# Antibody loop swaps against a sulfite reductase beta subunit

The target is the beta subunit of sulfite reductase, or possibly one domain of it: MFRHVVLFRVRDDVADPDVSAALASLQAVGECPGILSWDIALSLDTRKGRMIVEDGTFVDRAAFDEWRVSDAHRAVGERMARISDWWVGDWERT

The starting binder is an antibody Fv, made of heavy and light variable domains: VH: QVQLVQSGAEVKKPGASVKVSCKASGYTFTSADINWVRQAPGQGLEWMGEILTKLNVPYYDEKFQGRVTMTRDTSISTAYMELSRLRSDDTAVYYCARGPTSPEDQKEYWGQGTTVTVSS VL: DIQMTQSPSFLSASVGDRVTITCRASQSVSDPLAWYQQKPEKAPKRLIYKASNLDSGVPSRFSGSGSGTEFTLTISSLQPEDFATYYCQQHSFSTATFGQGTKLEIK

This is the structural model for those sequences.
Amino acid sequence: MFRHVVLFRVRDDVADPDVSAALASLQAVGECPGILSWDIALSLDTRKGRMIVEDGTFVDRAAFDEWRVSDAHRAVGERMARISDWWVGDWERT
Amino acid sequence: QVQLVQSGAEVKKPGASVKVSCKASGYTFTSADINWVRQAPGQGLEWMGEILTKLNVPYYDEKFQGRVTMTRDTSISTAYMELSRLRSDDTAVYYCARGPTSPEDQKEYWGQGTTVTVSS
Amino acid sequence: DIQMTQSPSFLSASVGDRVTITCRASQSVSDPLAWYQQKPEKAPKRLIYKASNLDSGVPSRFSGSGSGTEFTLTISSLQPEDFATYYCQQHSFSTATFGQGTKLEIK
Repeated sequence: MFRHVVLFRVRDDVADPDVSAALASLQAVGECPGILSWDIALSLDTRKGRMIVEDGTFVDRAAFDEWRVSDAHRAVGERMARISDWWVGDWERT
Repeated sequence: QVQLVQSGAEVKKPGASVKVSCKASGYTFTSADINWVRQAPGQGLEWMGEILTKLNVPYYDEKFQGRVTMTRDTSISTAYMELSRLRSDDTAVYYCARGPTSPEDQKEYWGQGTTVTVSS
Repeated sequence: DIQMTQSPSFLSASVGDRVTITCRASQSVSDPLAWYQQKPEKAPKRLIYKASNLDSGVPSRFSGSGSGTEFTLTISSLQPEDFATYYCQQHSFSTATFGQGTKLEIK
């Protein structure tokens, strides 16, 4: 299995409707055959600002690679770049 | 040879709805989003919303929330904008526009516009 | 919503003049501001994307600059075909906003 976790730090000046739209769009991008689990949540910890958590499990590395270059990922990824910075944790689980 | 061809002019009465189509050709339809922009006579450009064509996810400007619906049919490479409960100040030219298909292809294309006249 | 305010709303200038149009956002925009040109009875044409990148086929006399809340479009030597209305646009995650426009007329 391939694990994919992202923390998006939303800029302080981004309006709450845009954060809500981001959550909905990130949920939609996880509707993909190669994904075993997909969880999008706004972090309860706000000491570093508003954080969006993306937590995905893919069947394998190939499924992740295909998803990462998909039109769906591109469309939402470009929009996330307008409102946030992020950190990615990817690893394989045996 | 990217083209966006919109449906023809429409005349409507207040309270009616209008549905404008935008047929895309010359590229993979789901690789780019479709924006909708209108312009009332003698007025500036007004962004109405867009649809993420791959995901079927629309975003609407707050001004139109509750009156506008943006959809698409990927089988015929066509986007739609429907505006309901029309008022006389909805008289405008309505445009569709295609944005970037990739980070490397930032080109933008516009439809020819569709004139919608709302009169009693 | 992010509001975009252009100045001036109306500008009269002569061929050969250097023209500057300013667009101010009500809050910082992370990326990018676009500039559009529109002539009567025609669809808008994008000139600049991501604040400073010239679209294909746009003459080099057009340039864009700025970041944060303030952006400018500059025409270094105005030509007869440049008389048009100009709009800035920003695009956030879920919304886009045009400025109110700047009409540029020949003096």

The site is mostly helical. One stretch of the target runs from Asp18 to Val29 and is rich in small side chains. Another, from Asp71 to Ile83, mixes nonpolar residues with charged ones, including Arg74, Glu78, Arg79 and Arg82. A nearby target loop adds Arg11, Asp13 and Ala15.

Residues are numbered sequentially along each chain, with no antibody numbering scheme, and binder residues are marked heavy or light. Each variant is compared with the reference, meaning the best design so far. The first reference is the starting Fv, which has no reliable placement on the target. All structures and binding effects here are computed estimates that only experiments could confirm.

## Heavy S31V

The predicted effect of heavy S31V on binding, judged against the reference, is a reduction. This CDR-H1 swap trades serine's small, polar side chain for a branched, nonpolar one. Neither design settles into a trustworthy position on the target, so contacts cannot explain the difference. Heavy Ser31 stays.

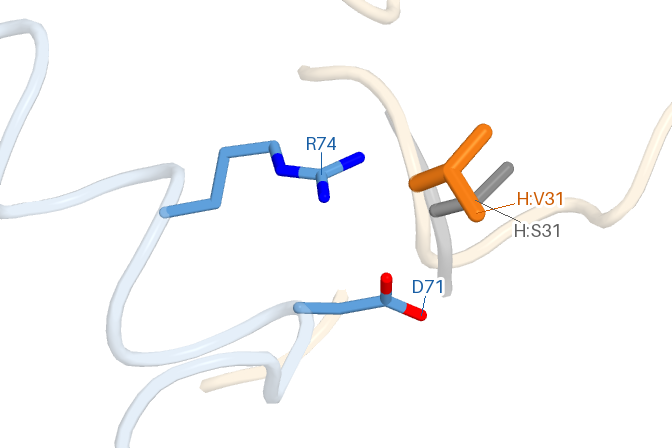
Heavy S31V is shown near target Asp71 and Arg74, with the old side chain in gray, the new one in orange and target residues in blue. In every panel, a dashed line is a polar contact in that particular model; the text counts only contacts that most of the models share.

## Light F93D

Modelling light F93D suggests poorer binding to the target. A large aromatic ring in CDR-L3 gives way to a short, negatively charged side chain. The loss of nonpolar surface may matter, but the complex is too uncertain in both designs to say where. The reference keeps light Phe93.

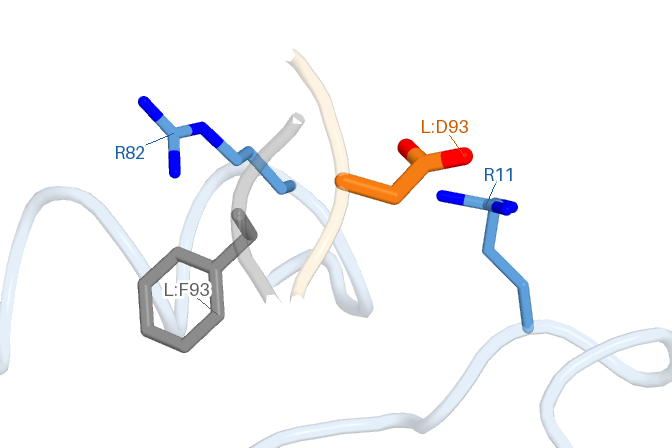
Light F93D is shown with target Arg11 and Arg82, with the old binder laid onto the new pose.

## Heavy K54A

The heavy K54A variant is expected to bind far more strongly than the reference. The Fv now takes up a well-defined position, with heavy Ala54 in CDR-H2 resting against target Asp71 and Ala72.

Lysine might look like a natural partner for an aspartate, but it needs room, and burying its charge is costly. A spot this close to the helix plausibly suits a methyl group better, although there is no dependable lysine complex to check that against. This variant becomes the reference.

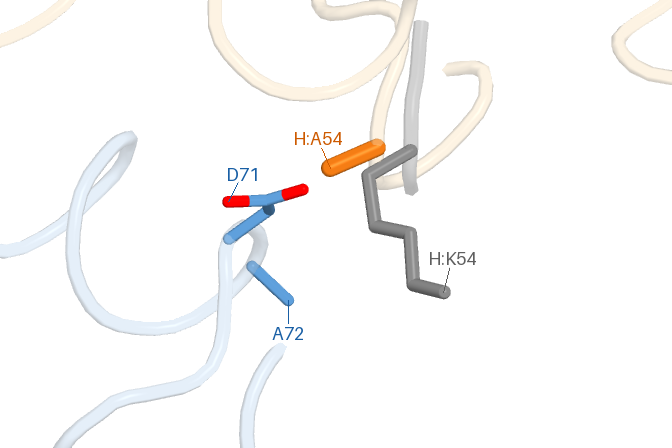
Heavy K54A is shown beside target Asp71 and Ala72.

## Light F93M

The computed effect of light F93M is a loss of binding strength. In the reference, light Phe93 spans both helical stretches, touching target Asp18, Ala21, Ala22 and Ser25 on one side and Arg79, Met80 and Ile83 on the other.

Methionine keeps the backbone hydrogen bond to target Arg79 but no longer reaches Ser25 or Met80. Light Ser28 also loses target Asp13, and light Asp31 loses target Arg82. New packing by heavy Leu55 and Tyr59 apparently does not compensate. A flexible chain seems to fill this space less well than a flat ring, and phenylalanine stays.

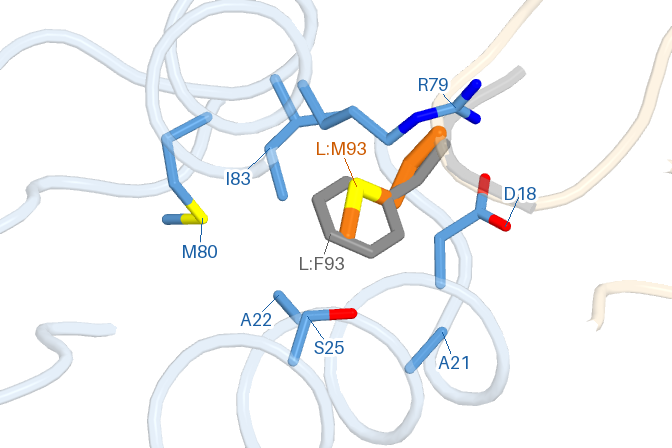
Light F93M is shown among target Asp18, Ala21, Ala22, Ser25, Arg79, Met80 and Ile83.

## Heavy T101W

Modelling heavy T101W suggests essentially unchanged binding. Heavy Thr101 in CDR-H3 only grazes target Arg74, whereas tryptophan lies against target Arg82. The backbone of light Ser94 also gains a hydrogen bond to target Asp18. Aromatic rings often pair well with arginine, but these added contacts bring no clear benefit, and the swap is set aside.

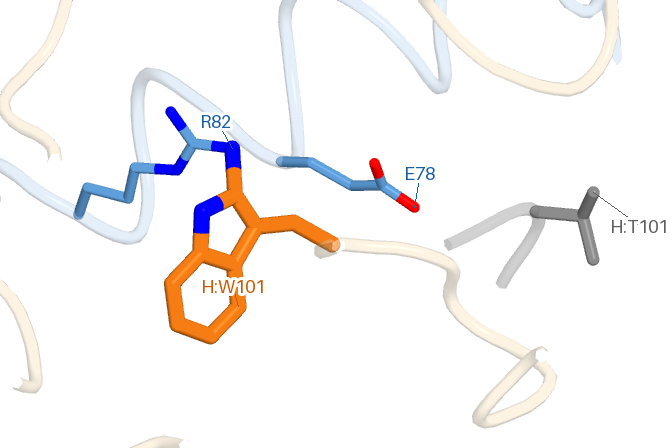
Heavy T101W is shown with target Glu78 and Arg82, with the old binder laid onto the new pose.

## Heavy L55M

The heavy L55M variant is predicted to bind more weakly than the reference. Heavy Leu55 in CDR-H2 sits against target Ala28 and Ala72. Methionine keeps both and extends to target Val29 and Val76, while heavy Asp33 gains a salt bridge to target Arg74.

Those gains do not explain the result. Holding a flexible methionine still may offset what its reach adds, but that is a guess. Leucine remains.

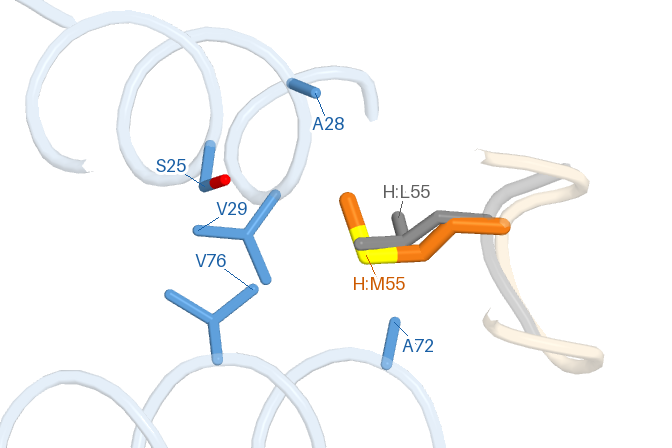
Heavy L55M is shown with target Ser25, Ala28, Val29, Ala72 and Val76.

## Light S30R

The predicted effect of light S30R on binding is neutral. Light Ser30 in CDR-L1 makes only glancing contact with target Arg11, Arg82 and Ile83. Arginine lies along target Arg11 and Arg82, hydrogen bonds to the backbone of target Ala81 and Ser84, and forms a salt bridge with target Asp85.

It also brings a positive charge close to target Arg11, and the contacts of light Ser28 with target Asp13 and light Asp31 with target Arg82 disappear. Gains and costs appear to cancel, so the reference stands.

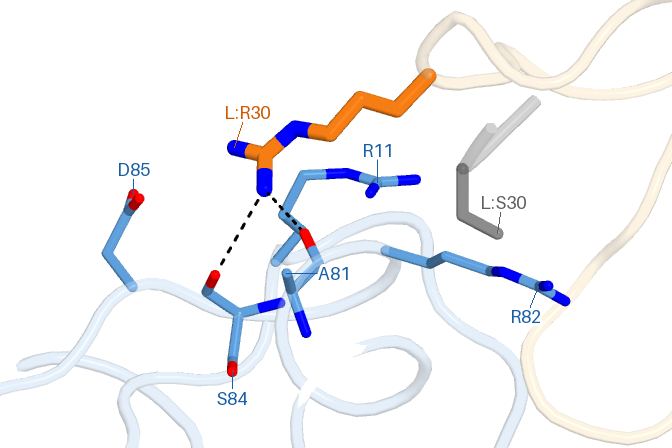
Light S30R is shown with target Arg11, Ala81, Arg82, Ser84 and Asp85, with the old binder laid onto the new pose.

## Light P32N

Modelling light P32N suggests better binding to the target. Light Pro32 in CDR-L1 has no consistent partner across the interface. Asparagine leans on target Arg82 and hydrogen bonds to its backbone, which proline's side chain cannot do.

Neighbouring light Asp31 gives up its own contact with that arginine, and heavy Asp33 gains a salt bridge to target Arg74. The new hydrogen bond is a likely contributor, though removing proline may also let the loop adjust. The swap joins heavy K54A in the reference.

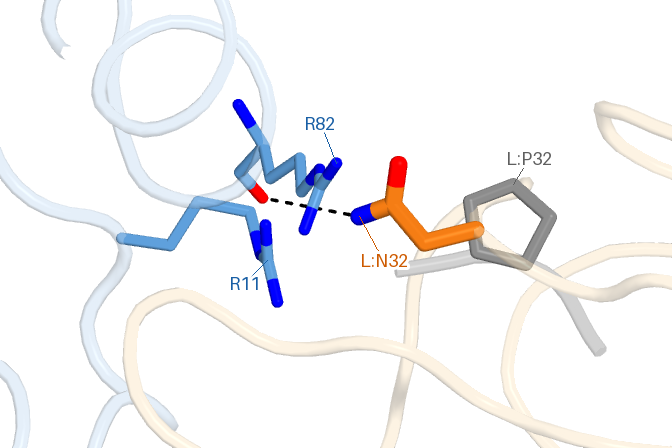
Light P32N is shown beside target Arg11 and Arg82.

## Light T95R

The light T95R variant is expected to bind on par with the reference. Light Thr95 in CDR-L3 makes no lasting contact with the target, and even arginine only brushes target Asp18. The charges are complementary, but they probably meet too loosely to matter. Threonine is retained.

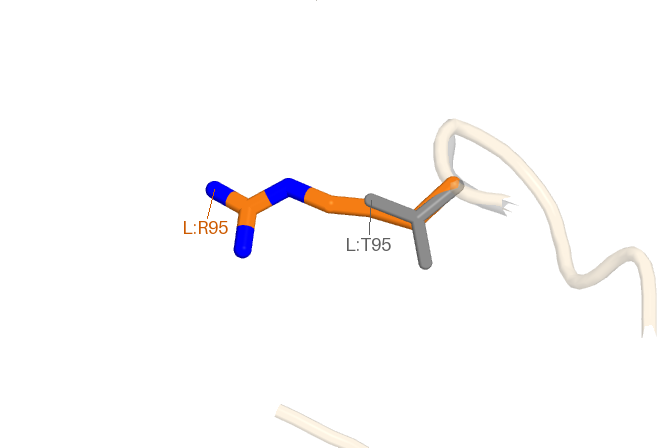
Light T95R is shown with no target residue close enough to be drawn.

## Heavy D33W

Judged against the reference, the computed effect of heavy D33W is neutral. Heavy Asp33 in CDR-H1 forms salt bridges with target Arg74 and Arg79, but also sits near the like charge of target Glu78. Tryptophan replaces both the attraction and the repulsion with packing against target Arg79.

The surroundings shift too. Heavy Leu55 reaches target Val29, and heavy Tyr59 and light His91 gain hydrogen bonds. Heavy Thr30 and Ala54 lose their packing against target Asp71, as heavy Leu52 does against target Arg79. It looks like an even trade, and aspartate stays.

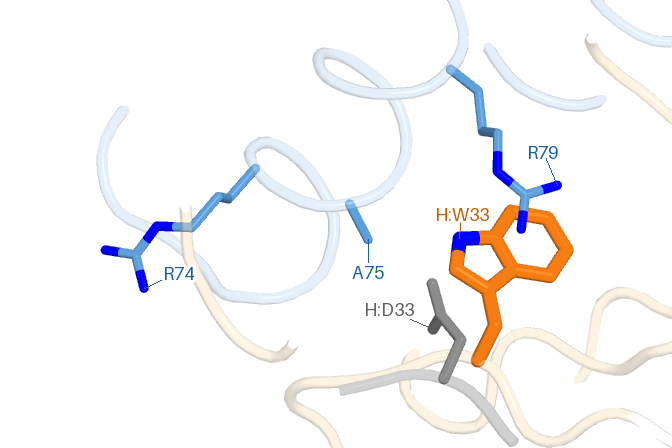
Heavy D33W is shown with target Arg74, Ala75 and Arg79.

## Light H91L

Modelling light H91L points to stronger binding. Light His91 in CDR-L3 touches target Arg82 and hydrogen bonds to it. Leucine keeps the packing without the hydrogen bond, and the backbone of light Phe93 gains a hydrogen bond to target Asp18.

A polar group at an interface has to repay the cost of leaving water, and histidine may not manage that here. Leucine could be a better match for the hydrocarbon part of the arginine, or could help the loop seat itself. The reference now carries heavy K54A and light P32N/H91L.

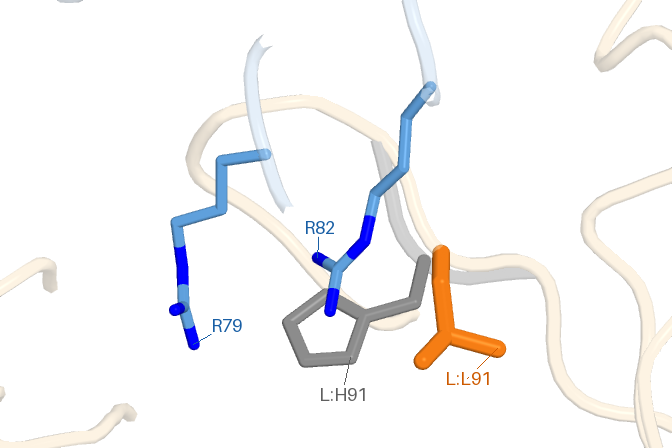
Light H91L is shown beside target Arg79 and Arg82.

## Heavy L55M in a new background

This time the heavy L55M variant is predicted to bind about as well as the reference. As before, methionine adds target Val29 and Val76 to leucine's contacts with target Ala28 and Ala72. The local contacts do not reveal why the earlier penalty is gone. In neither background does touching more of the target give an advantage, so leucine stays.

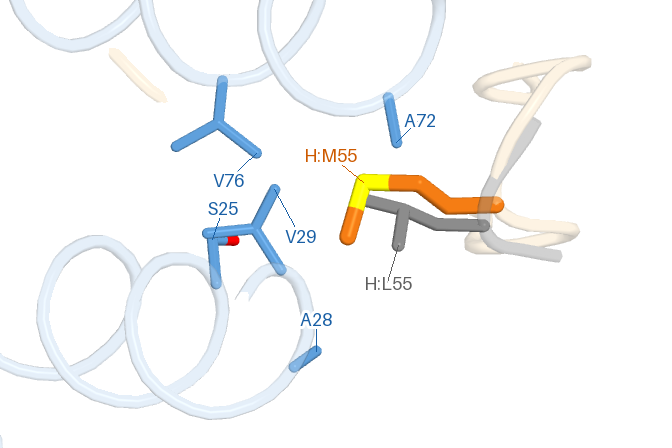
Heavy L55M is shown among target Ser25, Ala28, Val29, Ala72 and Val76.

## Heavy S31F

The predicted effect of heavy S31F on binding is a large reduction. Heavy Ser31 hydrogen bonds through its backbone to target Arg74. Phenylalanine presses against target Asp71, and that bond is lost. Heavy Asp33 is no longer close to target Glu78, but any relief from repulsion is evidently too small to compensate.

When a side-chain swap breaks a backbone bond, the loop or its partner has probably moved, here perhaps to accommodate a bulky nonpolar ring. The reference keeps serine.

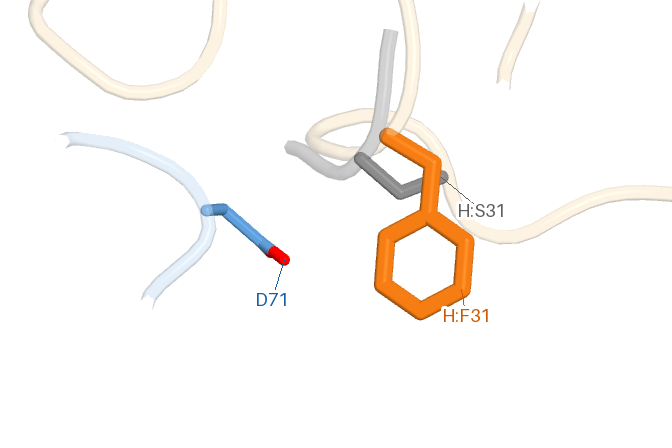
Heavy S31F is shown beside target Asp71.

## Heavy T30S

Modelling heavy T30S suggests little change in binding. At this CDR-H1 position, threonine and serine both touch target Asp71 and hydrogen bond to it. Their shared hydroxyl seems to be the useful part, with threonine's extra methyl adding little. The swap is not carried forward.

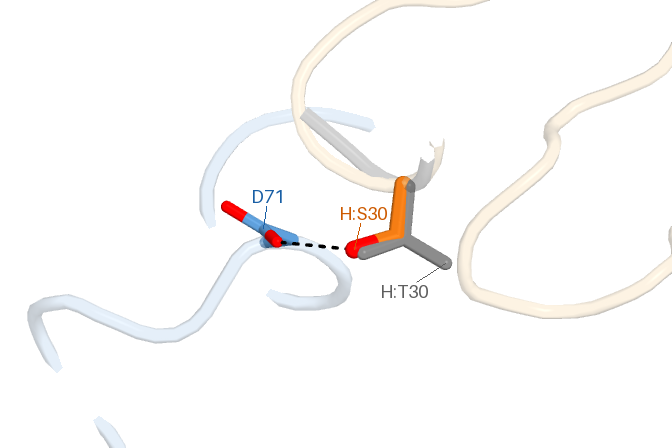
Heavy T30S is shown next to target Asp71.

## Heavy S31H

The heavy S31H variant is expected to match the reference in binding. Histidine preserves serine's backbone hydrogen bond to target Arg74, and adds packing and a hydrogen bond at target Asp71. Elsewhere, light Ser94 gains a backbone hydrogen bond to target Asp18, while heavy Ala54 loses touch with target Ala72.

Since this ring is tolerated, size alone is unlikely to explain the phenylalanine result. With valine also faring poorly, albeit in the starting design, the position appears to prefer polar side chains. Serine remains.

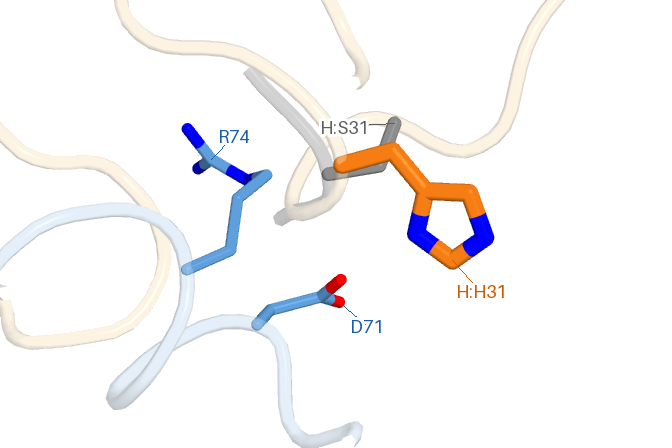
Heavy S31H is shown with target Asp71 and Arg74.

## Light S94T

The computed effect of light S94T on binding is neutral. Either side chain offers a hydroxyl from CDR-L3, and both hydrogen bond to target Asp18. Nearby, the backbone bond of light Phe93 moves from target Asp18 to Arg79. That arginine gains contact with heavy Tyr59 and loses its salt bridge to heavy Asp33, which also parts from target Glu78. The changes seem to balance, and the reference is unchanged.

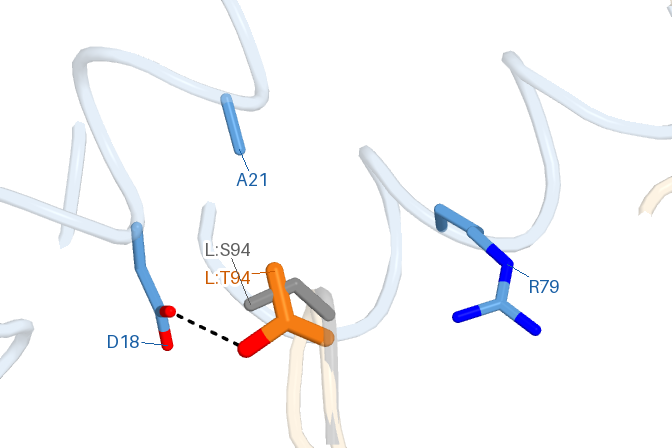
Light S94T is shown with target Asp18, Ala21 and Arg79.

## Light F93W

Modelling light F93W suggests poorer binding. Tryptophan touches the same target residues as light Phe93, though its backbone hydrogen bond goes to target Arg79 in place of Asp18.

Across the interface, heavy Asp33 loses its salt bridge to target Arg79, heavy Ala54 loses target Ala72, and heavy Leu55 loses target Ala28. Heavy Tyr59 does gain contact with target Arg79. The larger ring may fit only by nudging the heavy chain out of place, and phenylalanine is kept.

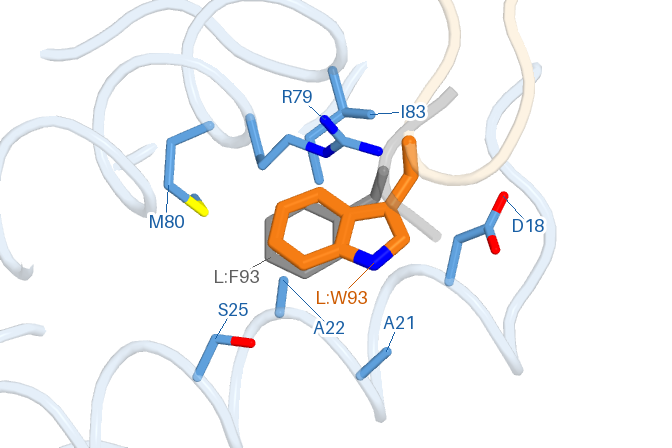
Light F93W is shown among target Asp18, Ala21, Ala22, Ser25, Arg79, Met80 and Ile83.

## Light F93L

The light F93L variant is predicted to bind less strongly than the reference. Leucine still meets target Asp18, Ala21, Ala22, Arg79 and Ile83, but the backbone hydrogen bond to Asp18 is gone. Like methionine, it misses target Ser25 and Met80. Being nonpolar is apparently not enough without the ring's shape and reach, so light Phe93 stays.

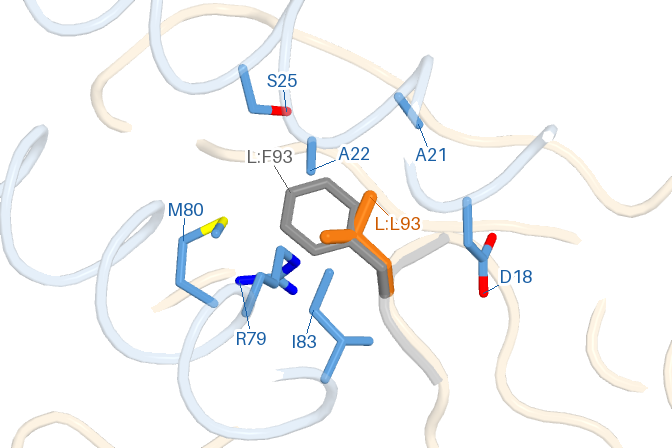
Light F93L is shown with target Asp18, Ala21, Ala22, Ser25, Arg79, Met80 and Ile83.

## Heavy K54A with light P32N/H91L

The best design of the series combines heavy K54A with light P32N/H91L. It has a well-defined modelled interface and is predicted to bind far better than the starting Fv.

Its sequence is: VH: QVQLVQSGAEVKKPGASVKVSCKASGYTFTSADINWVRQAPGQGLEWMGEILTALNVPYYDEKFQGRVTMTRDTSISTAYMELSRLRSDDTAVYYCARGPTSPEDQKEYWGQGTTVTVSS VL: DIQMTQSPSFLSASVGDRVTITCRASQSVSDNLAWYQQKPEKAPKRLIYKASNLDSGVPSRFSGSGSGTEFTLTISSLQPEDFATYYCQQLSFSTATFGQGTKLEIK

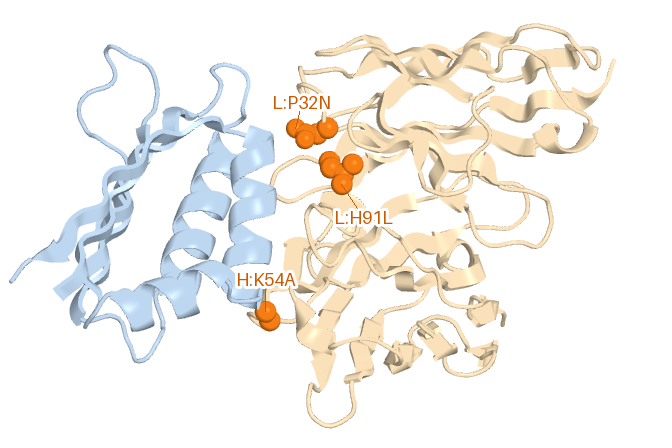
The whole final complex is shown with the target in pale blue, the binder in pale orange and the side chains from heavy K54A and light P32N/H91L as orange spheres.

## What this target wants from a binder

The predictions favor phenylalanine at light 93, bridging the target's two helical stretches, and a small side chain such as alanine at heavy 54, against target Asp71 and Ala72. Around target Arg82, they favor asparagine at light 32 to hydrogen bond to the backbone and leucine at light 91 for nonpolar packing.

Polar contacts surround these positions in the model. Hydroxyls at heavy 30 and light 94 meet target Asp71 and Asp18 respectively, and either serine or threonine serves. Heavy 31 does best with a polar residue that preserves its backbone bond to target Arg74. Heavy Asp33 pairs with target Arg74 and Arg79, although tryptophan does about as well. Heavy Glu50, Leu52 and Tyr59 and light Ser28 and Ser92 also contact the target, but no variant tests them.

The predictions argue against lysine at heavy 54, nonpolar valine or phenylalanine at heavy 31, and acidic, slimmer or bulkier replacements for light Phe93. They also give no reward for extra reach alone: methionine at heavy 55, tryptophan at heavy 101 and arginine at light 30 all make more contact with the target without improving predicted binding.